# Nanobody designs against an Aureobasidium DUF967 domain protein

Target, a DUF967 domain protein from Aureobasidium: MTDSTYPLTNPPTDLSAISQIDTSILFPTFTVPDAWELGCLLRSRLSTFPSPTVISITLANGTPLFYTAVHPGITPDNSHWVARKSATVLRFGTSTWYMHNKFQGDEKAFAEKYCLQEKAKEYAIHGGGFPVRVKGVEGVVAVIVVSGLKQQQDHQIIVQTCRDFLDGVGEGDEKRKED

Starting nanobody, numbered sequentially along the chain: EVQLLESGGGEVQPGGSLRLSCAASGFTFSIYAMSWYRQAPGKQREWVSTILVSGLTYYAESVKGRFTISRDNAKNTLYLQMSSLRAEDTAVYYCAALGGVSVSRARSGSGAPRYWGQGTLVTVKP

Predicted complex (target, then binder):
Amino acid sequence: MTDSTYPLTNPPTDLSAISQIDTSILFPTFTVPDAWELGCLLRSRLSTFPSPTVISITLANGTPLFYTAVHPGITPDNSHWVARKSATVLRFGTSTWYMHNKFQGDEKAFAEKYCLQEKAKEYAIHGGGFPVRVKGVEGVVAVIVVSGLKQQQDHQIIVQTCRDFLDGVGEGDEKRKED
Amino acid sequence: EVQLLESGGGEVQPGGSLRLSCAASGFTFSIYAMSWYRQAPGKQREWVSTILVSGLTYYAESVKGRFTISRDNAKNTLYLQMSSLRAEDTAVYYCAALGGVSVSRARSGSGAPRYWGQGTLVTVKP
Repeated sequence: MTDSTYPLTNPPTDLSAISQIDTSILFPTFTVPDAWELGCLLRSRLSTFPSPTVISITLANGTPLFYTAVHPGITPDNSHWVARKSATVLRFGTSTWYMHNKFQGDEKAFAEKYCLQEKAKEYAIHGGGFPVRVKGVEGVVAVIVVSGLKQQQDHQIIVQTCRDFLDGVGEGDEKRKED
Repeated sequence: EVQLLESGGGEVQPGGSLRLSCAASGFTFSIYAMSWYRQAPGKQREWVSTILVSGLTYYAESVKGRFTISRDNAKNTLYLQMSSLRAEDTAVYYCAALGGVSVSRARSGSGAPRYWGQGTLVTVKP
């Protein structure tokens, strides 16, 4: 029996659609065991892809809850991407996929709008950074980062995994009660 | 085509043991949380046990200490080792695959299975 790559749908590029999906992912709690199971679920799904990837789940205060490489071939460059994606999520409170589409991938426009100057290198507007929000808590509680696939895939695997984690029935699920 | 095929059911005396197996095919087994459910005649299907992708396990209170869920990802197989069986354990046992489940939902058995098996009958004779 041959395993297949975990199926990903294409994320939307329309800002309103992205925001609707991103804000629908709201955790009732986010504990150390939650981060462990979510990280393990991400890892198992990412293992079905041939590309090396990194997963990071870090509390907003910098406390690491989960970090691992998936497949050989990870380099320090992946940790660089993790840090840059995390910084964007923490500063702007949105997914990096949202920020990517807000600027249509134009990093110069992004840096100019926020007067980043030489600090622009500390951020990224490439998909794969995602805010953890908890019911009743204003602000970002934790950041999930995936780095190593195409940026649309880095983003979408987080969305689909969080939805499955929270409900088991969401966008990306096949209809299991039909036929 | 997704398939979950249970086996290992049968008749057993009170206090006896059985090991149920569930052979999975048609999907990537290792990325699913897996559960056992059971349905006694005339009753609603009830949650028995869940094993998460991380390997964490949870049990319904009625079977805790007597049943052990396990999985072998290399063989695409889920197991339920049942011991100290009682008459109230008589039911059709179903294997189920979940798309994902939070720790709190797994602990309470409130996950939503995505795929179901056909079931295997366990009868504990008085």

All structures and binding outcomes here are computed predictions, and none has been checked by experiment.

## Design 1: G99R

Would the G99R variant be expected to bind the target less well than its parent, the starting nanobody?

Result: No, it is predicted to bind far better. In the binder's CDR3, G99 offers only a backbone hydrogen bond to target R45. Arginine keeps that bond and, as the pose shifts, lies against target D164 and forms a salt bridge with it. This pairing of opposite charges probably explains the gain. The variant becomes the parent.

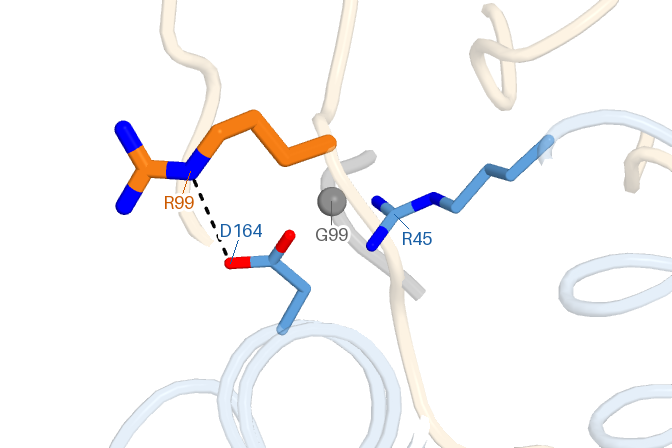
G99R beside target R45 and D164, with the old side chain gray, the new one orange and target residues blue. The close-ups each come from a single predicted structure, whose polar contacts are dashed; the discussion ignores those that don't recur across predictions.

## Design 2: S102Y and S110A

Were the binder to carry S102Y and S110A, how would it fare relative to the parent?

Result: Far worse, by prediction. Binder S102 rests against target F165, and their backbones share a hydrogen bond. Tyrosine keeps these contacts, hydrogen-bonds to target T29 and reaches P28, D34, L166 and V169, but the pose moves. S110A gives up a faint contact with target D167. Extra contacts need not improve a design, though neither mutation can be blamed alone.

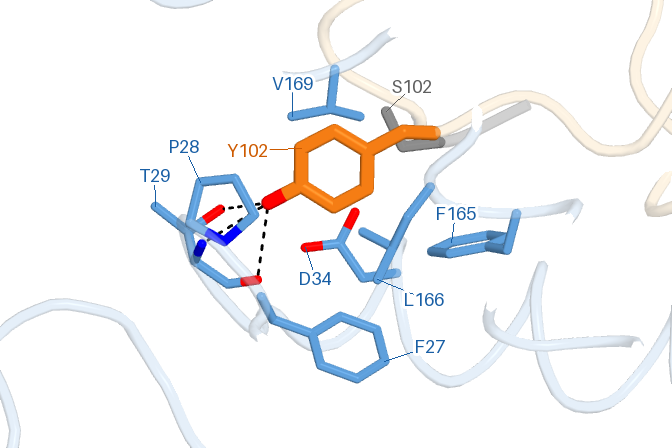
S102Y with target P28, T29, D34, F165, L166 and V169.

## Design 3: V53N and V103F

Is predicted binding stronger or weaker with V53N and V103F?

Result: Much weaker. In the parent, V53 of CDR2 sits against target C40 and L41 and makes a backbone hydrogen bond to E37, while binder V103 meets target P33. The variant cannot be placed reliably, so its contacts are unknown. Polar asparagine may suit the nonpolar patch poorly, or phenylalanine may be too bulky.

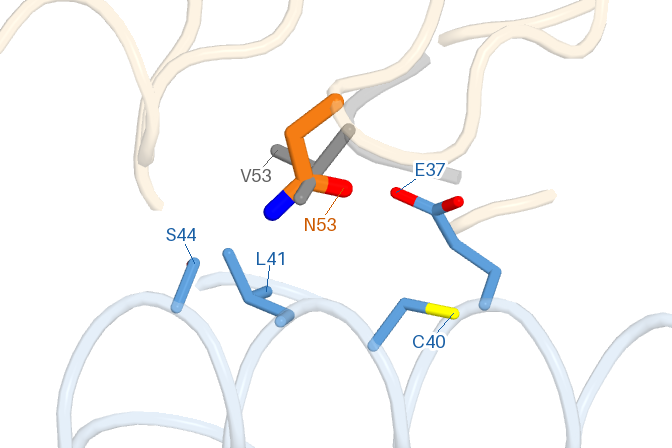
V53N laid onto the parent's pose, near target E37, C40, L41 and S44.

## Design 4: S102E and S110Y

What do S102E and S110Y do to binding?

Result: They are predicted to weaken it greatly. The parent's S102 pairs with the backbone of target F165, and its S110 grazes target D167. No dependable pose emerges for the variant. Glutamate brings negative charge toward an acidic stretch of the target, a possible cost that cannot be separated from the added bulk of tyrosine.

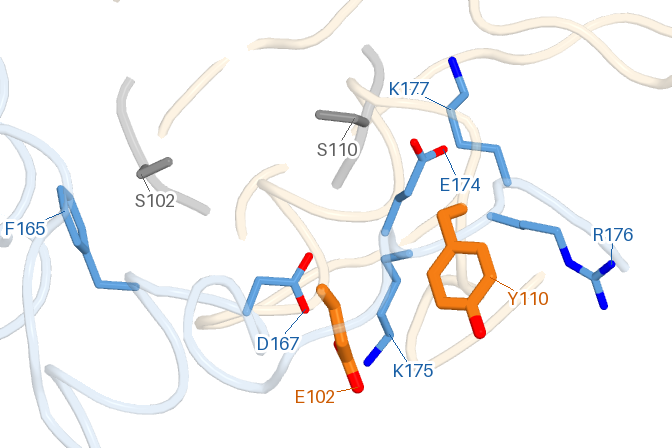
S102E and S110Y laid onto the parent's pose, with target F165, D167 and E174 through K177.

## Design 5: S102W

Does modelled binding survive S102W intact?

Result: No, it weakens sharply. Tryptophan still touches target F165 and spreads over P28, D34, L166 and V169, but serine's backbone bond with F165 is gone. In the shifted pose, binder V103 gains a backbone hydrogen bond to target D34, while binder S54 loses its packing against target E37. The large ring seems to displace the loop at a cost its new contacts do not repay.

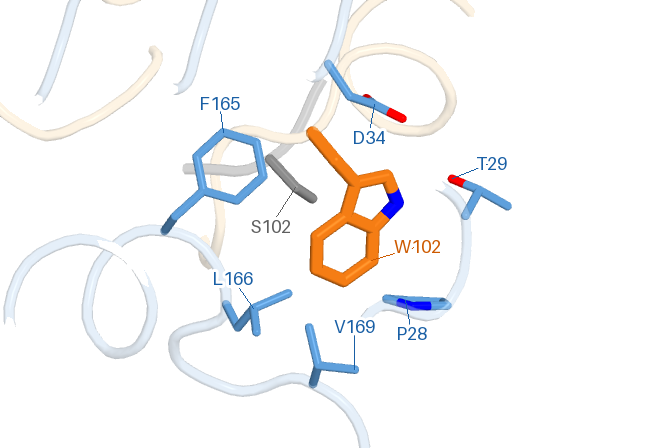
S102W among target P28, T29, D34, F165, L166 and V169.

## Design 6: R99G and G100F

What do R99G and G100F do to the strength of the complex?

Result: The complex is predicted to be far weaker. R99G removes the side chain that forms the salt bridge with target D164. G100F puts a ring where glycine only skims target L41, D164, F165 and D167, and room may be scarce there. Either could contribute, but the variant's pose is too uncertain to tell.

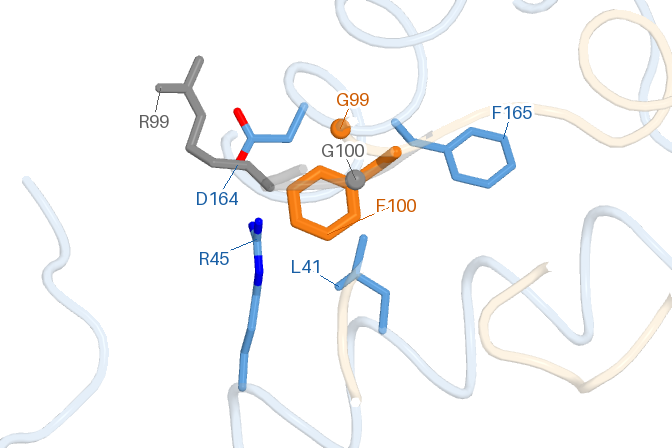
R99G and G100F with target L41, R45, D164 and F165.

## Design 7: V53L

Would the V53L variant be expected to bind less well than the parent?

Result: Yes, far less well. Like valine, leucine makes the backbone hydrogen bond to target E37 and lies against C40 and L41. However, the pose changes, and packing is lost between binder I31 and target R45 and between binder S54 and target C40. The longer side chain apparently nudges the binder out of place, suggesting that shape matters here as well as hydrophobicity.

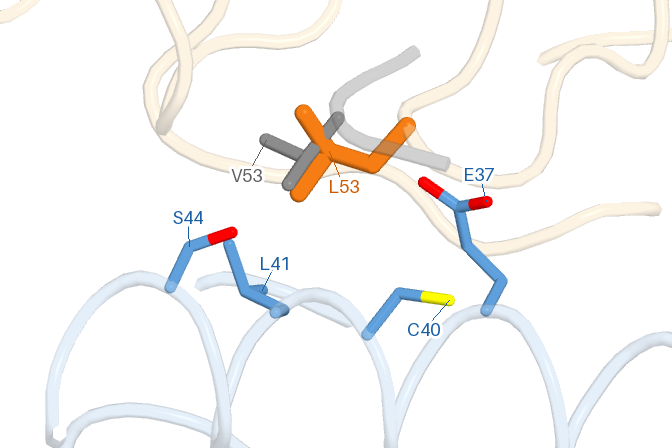
V53L beside target E37, C40, L41 and S44.

## Design 8: S102T and G111I

How would a binder carrying S102T and G111I fare relative to the parent?

Result: It is predicted to fare worse. Threonine preserves serine's backbone bond and packing with target F165 and also reaches L166. Binder G111 brushes target D167, whereas isoleucine finds no lasting contact, and the pose shifts. Both new side chains branch close to the backbone and may restrict CDR3, though their separate effects are unknown.

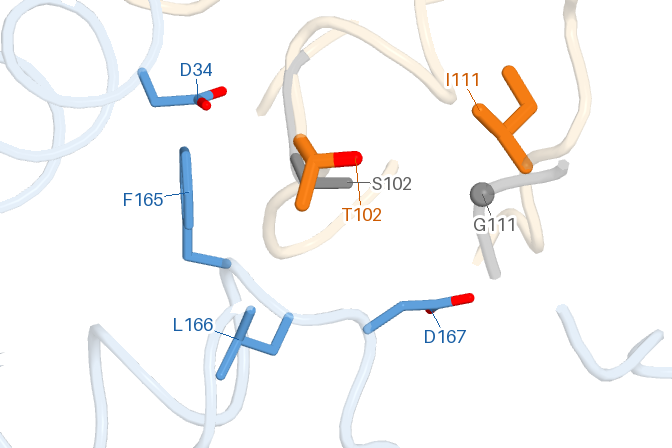
S102T and G111I with target D34, F165, L166 and D167.

## Design 9: I31L and R105D

Which word fits the computed binding of the variant with I31L and R105D: stronger or weaker?

Result: Weaker, by a wide margin. In the parent, I31 of CDR1 nestles against target Y6, S44 and R45, and binder R105 forms a salt bridge with target D167. The variant has no trustworthy pose. Aspartate would plausibly repel D167, and leucine's different branching may also fit less well.

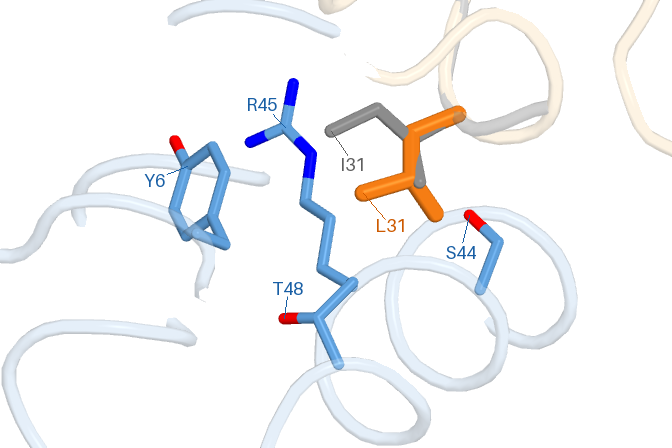
I31L laid onto the parent's pose, near target Y6, S44, R45 and T48.

## Design 10: R105A and S110N

What effect do R105A and S110N have on binding?

Result: They greatly weaken predicted binding. Alanine loses arginine's packing and salt bridge with target D167 and merely grazes V169. The pose shifts, and binder N110 exchanges serine's faint contact with target D167 for equally faint ones with G168 and D173. The missing charge pair is the likelier cause, although it is not tested alone.

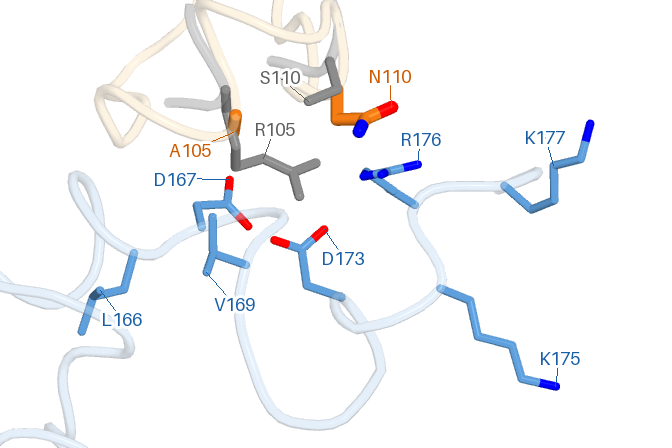
R105A and S110N with target L166, D167, V169 and D173.

## Design 11: T28I and G100T

Does predicted binding come through T28I and G100T intact?

Result: No, it falls steeply. The parent's T28 makes no consistent contact with the target, and its G100 lightly touches target L41, D164, F165 and D167. Glycine's small size or flexibility may matter to CDR3, but with no reliable placement of the variant, the contacts cannot settle the cause.

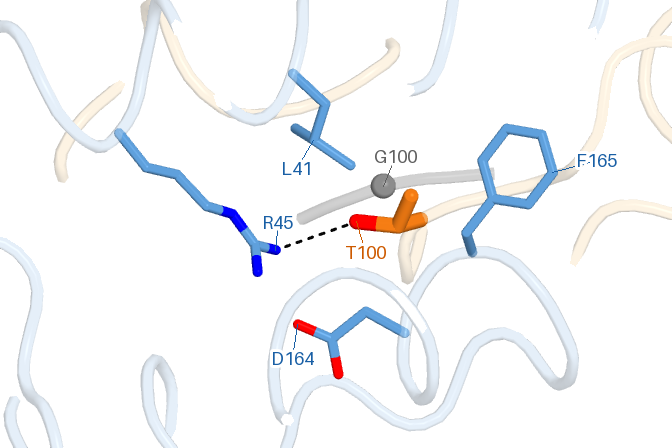
G100T beside target L41, R45, D164 and F165.

## Design 12: G26N and V101M

How do G26N and V101M affect the strength of the complex?

Result: They are predicted to weaken it severely. In the parent, G26 has no stable target contact, and V101 only brushes target E37, D164 and F165. The variant's pose is unresolved, and such slight contacts do not explain the loss. A change in loop shape is one possibility.

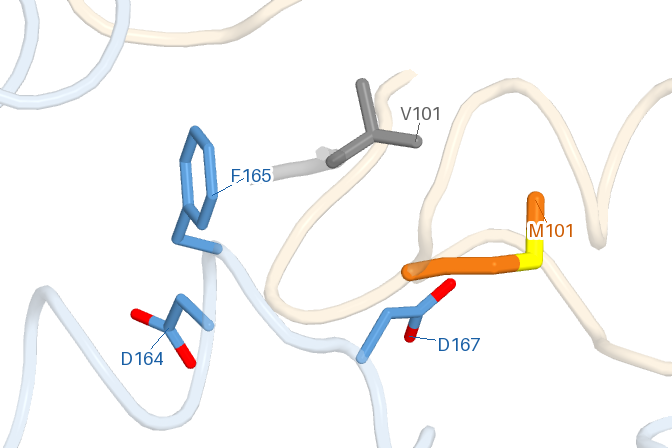
V101M laid onto the parent's pose, with target D164, F165 and D167.

## Design 13: R99G and R105G

Would a variant with R99G and R105G bind less well than the parent?

Result: Yes, it is expected to bind far less well. Binder G99 keeps the backbone bond to target R45 but loses the salt bridge with D164, and binder G105 loses hold of target D167. Binder S54 also stops packing against target E37. Binder R114 picks up a salt bridge with target D164, which appears insufficient to replace the missing arginines.

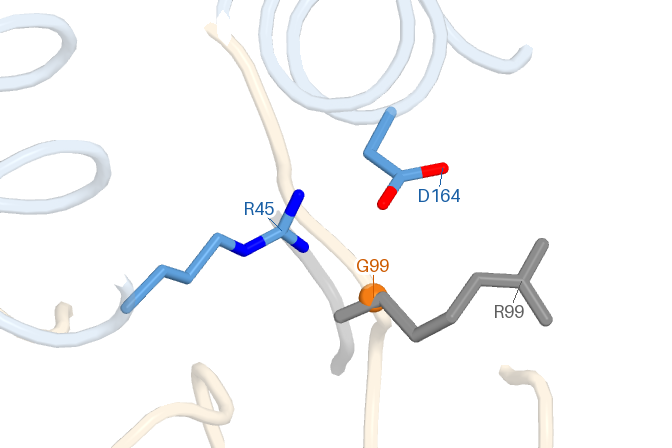
R99G with target R45 and D164.

## Design 14: V101K and S108W

Were the binder to carry V101K and S108W, how would it compare with the parent?

Result: It is predicted to do far worse. The parent's V101 skims target E37, D164 and F165, while its S108 has no settled partner. Lysine might seem suited to those acidic neighbours, yet the variant finds no convincing pose. The contacts leave this result unexplained.

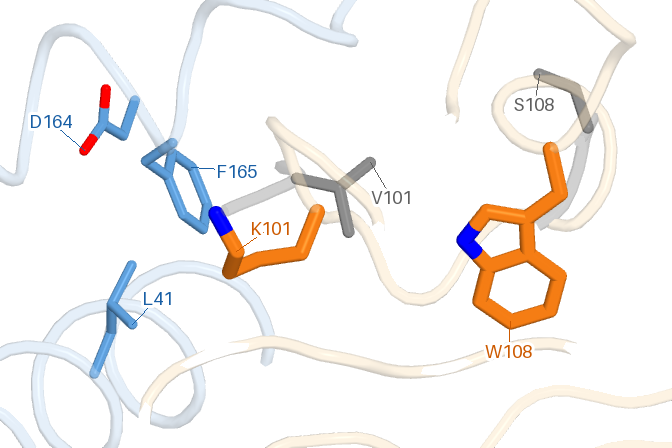
V101K and S108W with target L41, D164 and F165.

## Design 15: L52Y and R105T

With L52Y and R105T, is modelled binding stronger or weaker?

Result: Far weaker. In the parent, L52 of CDR2 leans on target E37, and binder R105 pairs with target D167. Threonine is uncharged and cannot keep that salt bridge, while tyrosine may crowd E37. The variant's position is uncertain, so the share due to each mutation remains open.

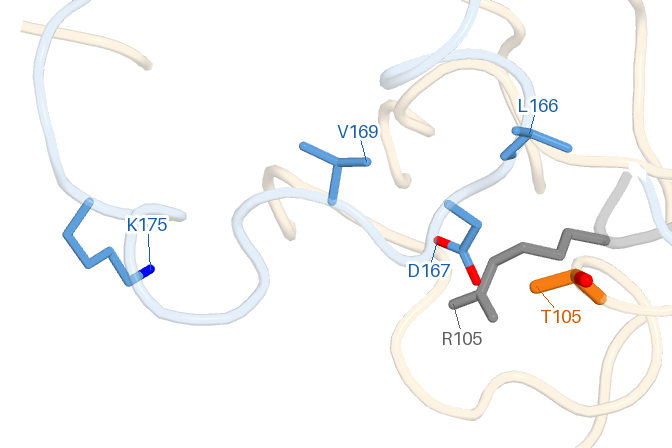
R105T near target L166, D167, V169 and K175.

## Design 16: V103P and A112T

What do V103P and A112T do to binding?

Result: They strengthen predicted binding. Binder V103 meets only target P33, whereas proline also fits against D34, E37 and F165. Binder T112 retains alanine's backbone hydrogen bond to target D167 and adds a bond through its hydroxyl. Proline may steady the loop while threonine secures it to D167, but neither earns the credit alone. This design, which retains G99R, becomes the parent.

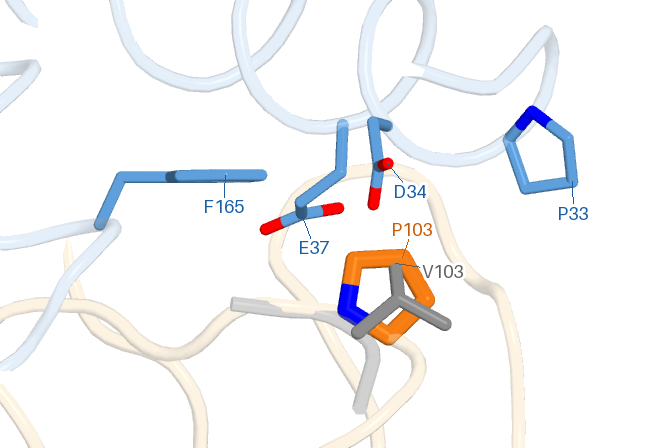
V103P among target P33, D34, E37 and F165.

## Design 17: T28I and S30Y

Does binding survive T28I and S30Y intact?

Result: Yes, and it is predicted to improve. In the parent's CDR1, T28 now grazes target S4, and S30 grazes target S44. Isoleucine settles against target S4 and T48, while tyrosine lies along target S44 and T48 and hydrogen-bonds to S47. Together, the larger side chains seem to fill space along the target helix. T28I also appears in design 11, which points toward G100T as the problem there, although the parents differ. Both new mutations are carried forward.

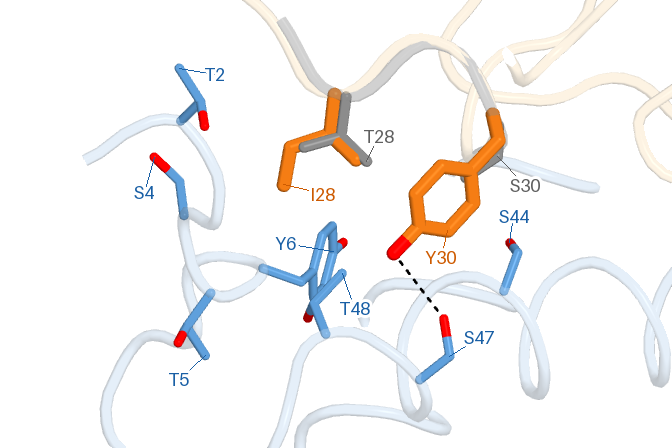
T28I and S30Y with target S4, Y6, S44, S47 and T48.

## Design 18: V101F and G111R

What do V101F and G111R do to the strength of the complex?

Result: They are predicted to weaken it. Like the residues they replace, binder F101 only brushes target E37, D164 and F165, and binder R111 only brushes target D167, forming no salt bridge. Binder S104 even gains hydrogen bonds to target T29 and D34, so the contacts do not account for the decline. The parent is kept.

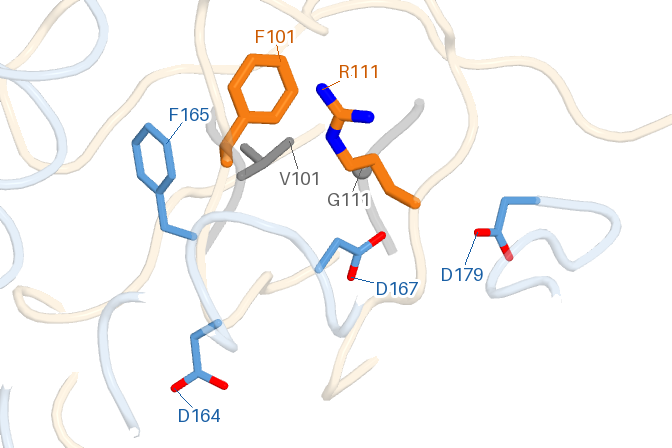
V101F and G111R with target D164, F165, D167 and D179.

## What the predictions favor

The best design overall is design 17, which carries T28I, S30Y, G99R, V103P and A112T. It has a confidently modelled interface and is predicted to bind far better than the starting nanobody.

Its sequence: EVQLLESGGGEVQPGGSLRLSCAASGFIFYIYAMSWYRQAPGKQREWVSTILVSGLTYYAESVKGRFTISRDNAKNTLYLQMSSLRAEDTAVYYCAALRGVSPSRARSGSGTPRYWGQGTLVTVKP

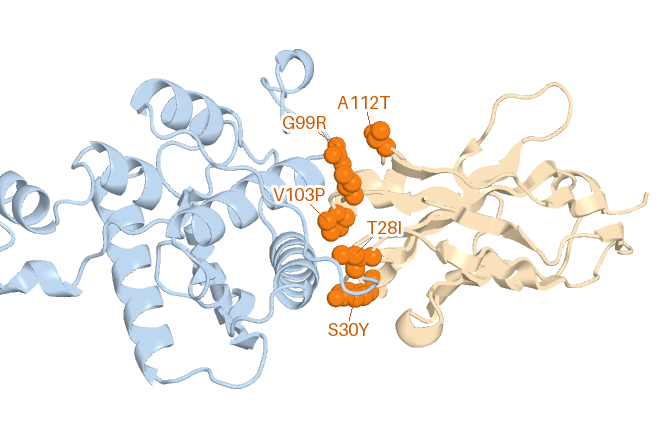
The whole final complex, with the target pale blue, the binder pale orange and side chains that differ from the start as orange spheres.

Opposite the target's acidic D164 and D167, the predictions favor arginines at binder positions 99 and 105, with the clearest evidence for R99. Elsewhere in CDR3, they favor a small serine at 102 that pairs with the backbone of target F165. They also favor proline at 103, against target P33, D34, E37 and F165, combined with threonine at 112 to hydrogen-bond to target D167.

Along the target helix from W36 to T48, the preferred CDR2 keeps L52 and S54 against target E37 and a compact valine at 53 against target C40 and L41. The preferred CDR1 keeps I31 against target Y6, S44 and R45 and widens the interface with nonpolar I28 and aromatic Y30.

The predictions argue against removing either arginine, lengthening binder V53 or enlarging binder S102, even when the larger residue touches more of the target. Replacing binder G100, V101, S110 or G111 also calls for caution: every design that does so is predicted to bind less well, though each carries another mutation too.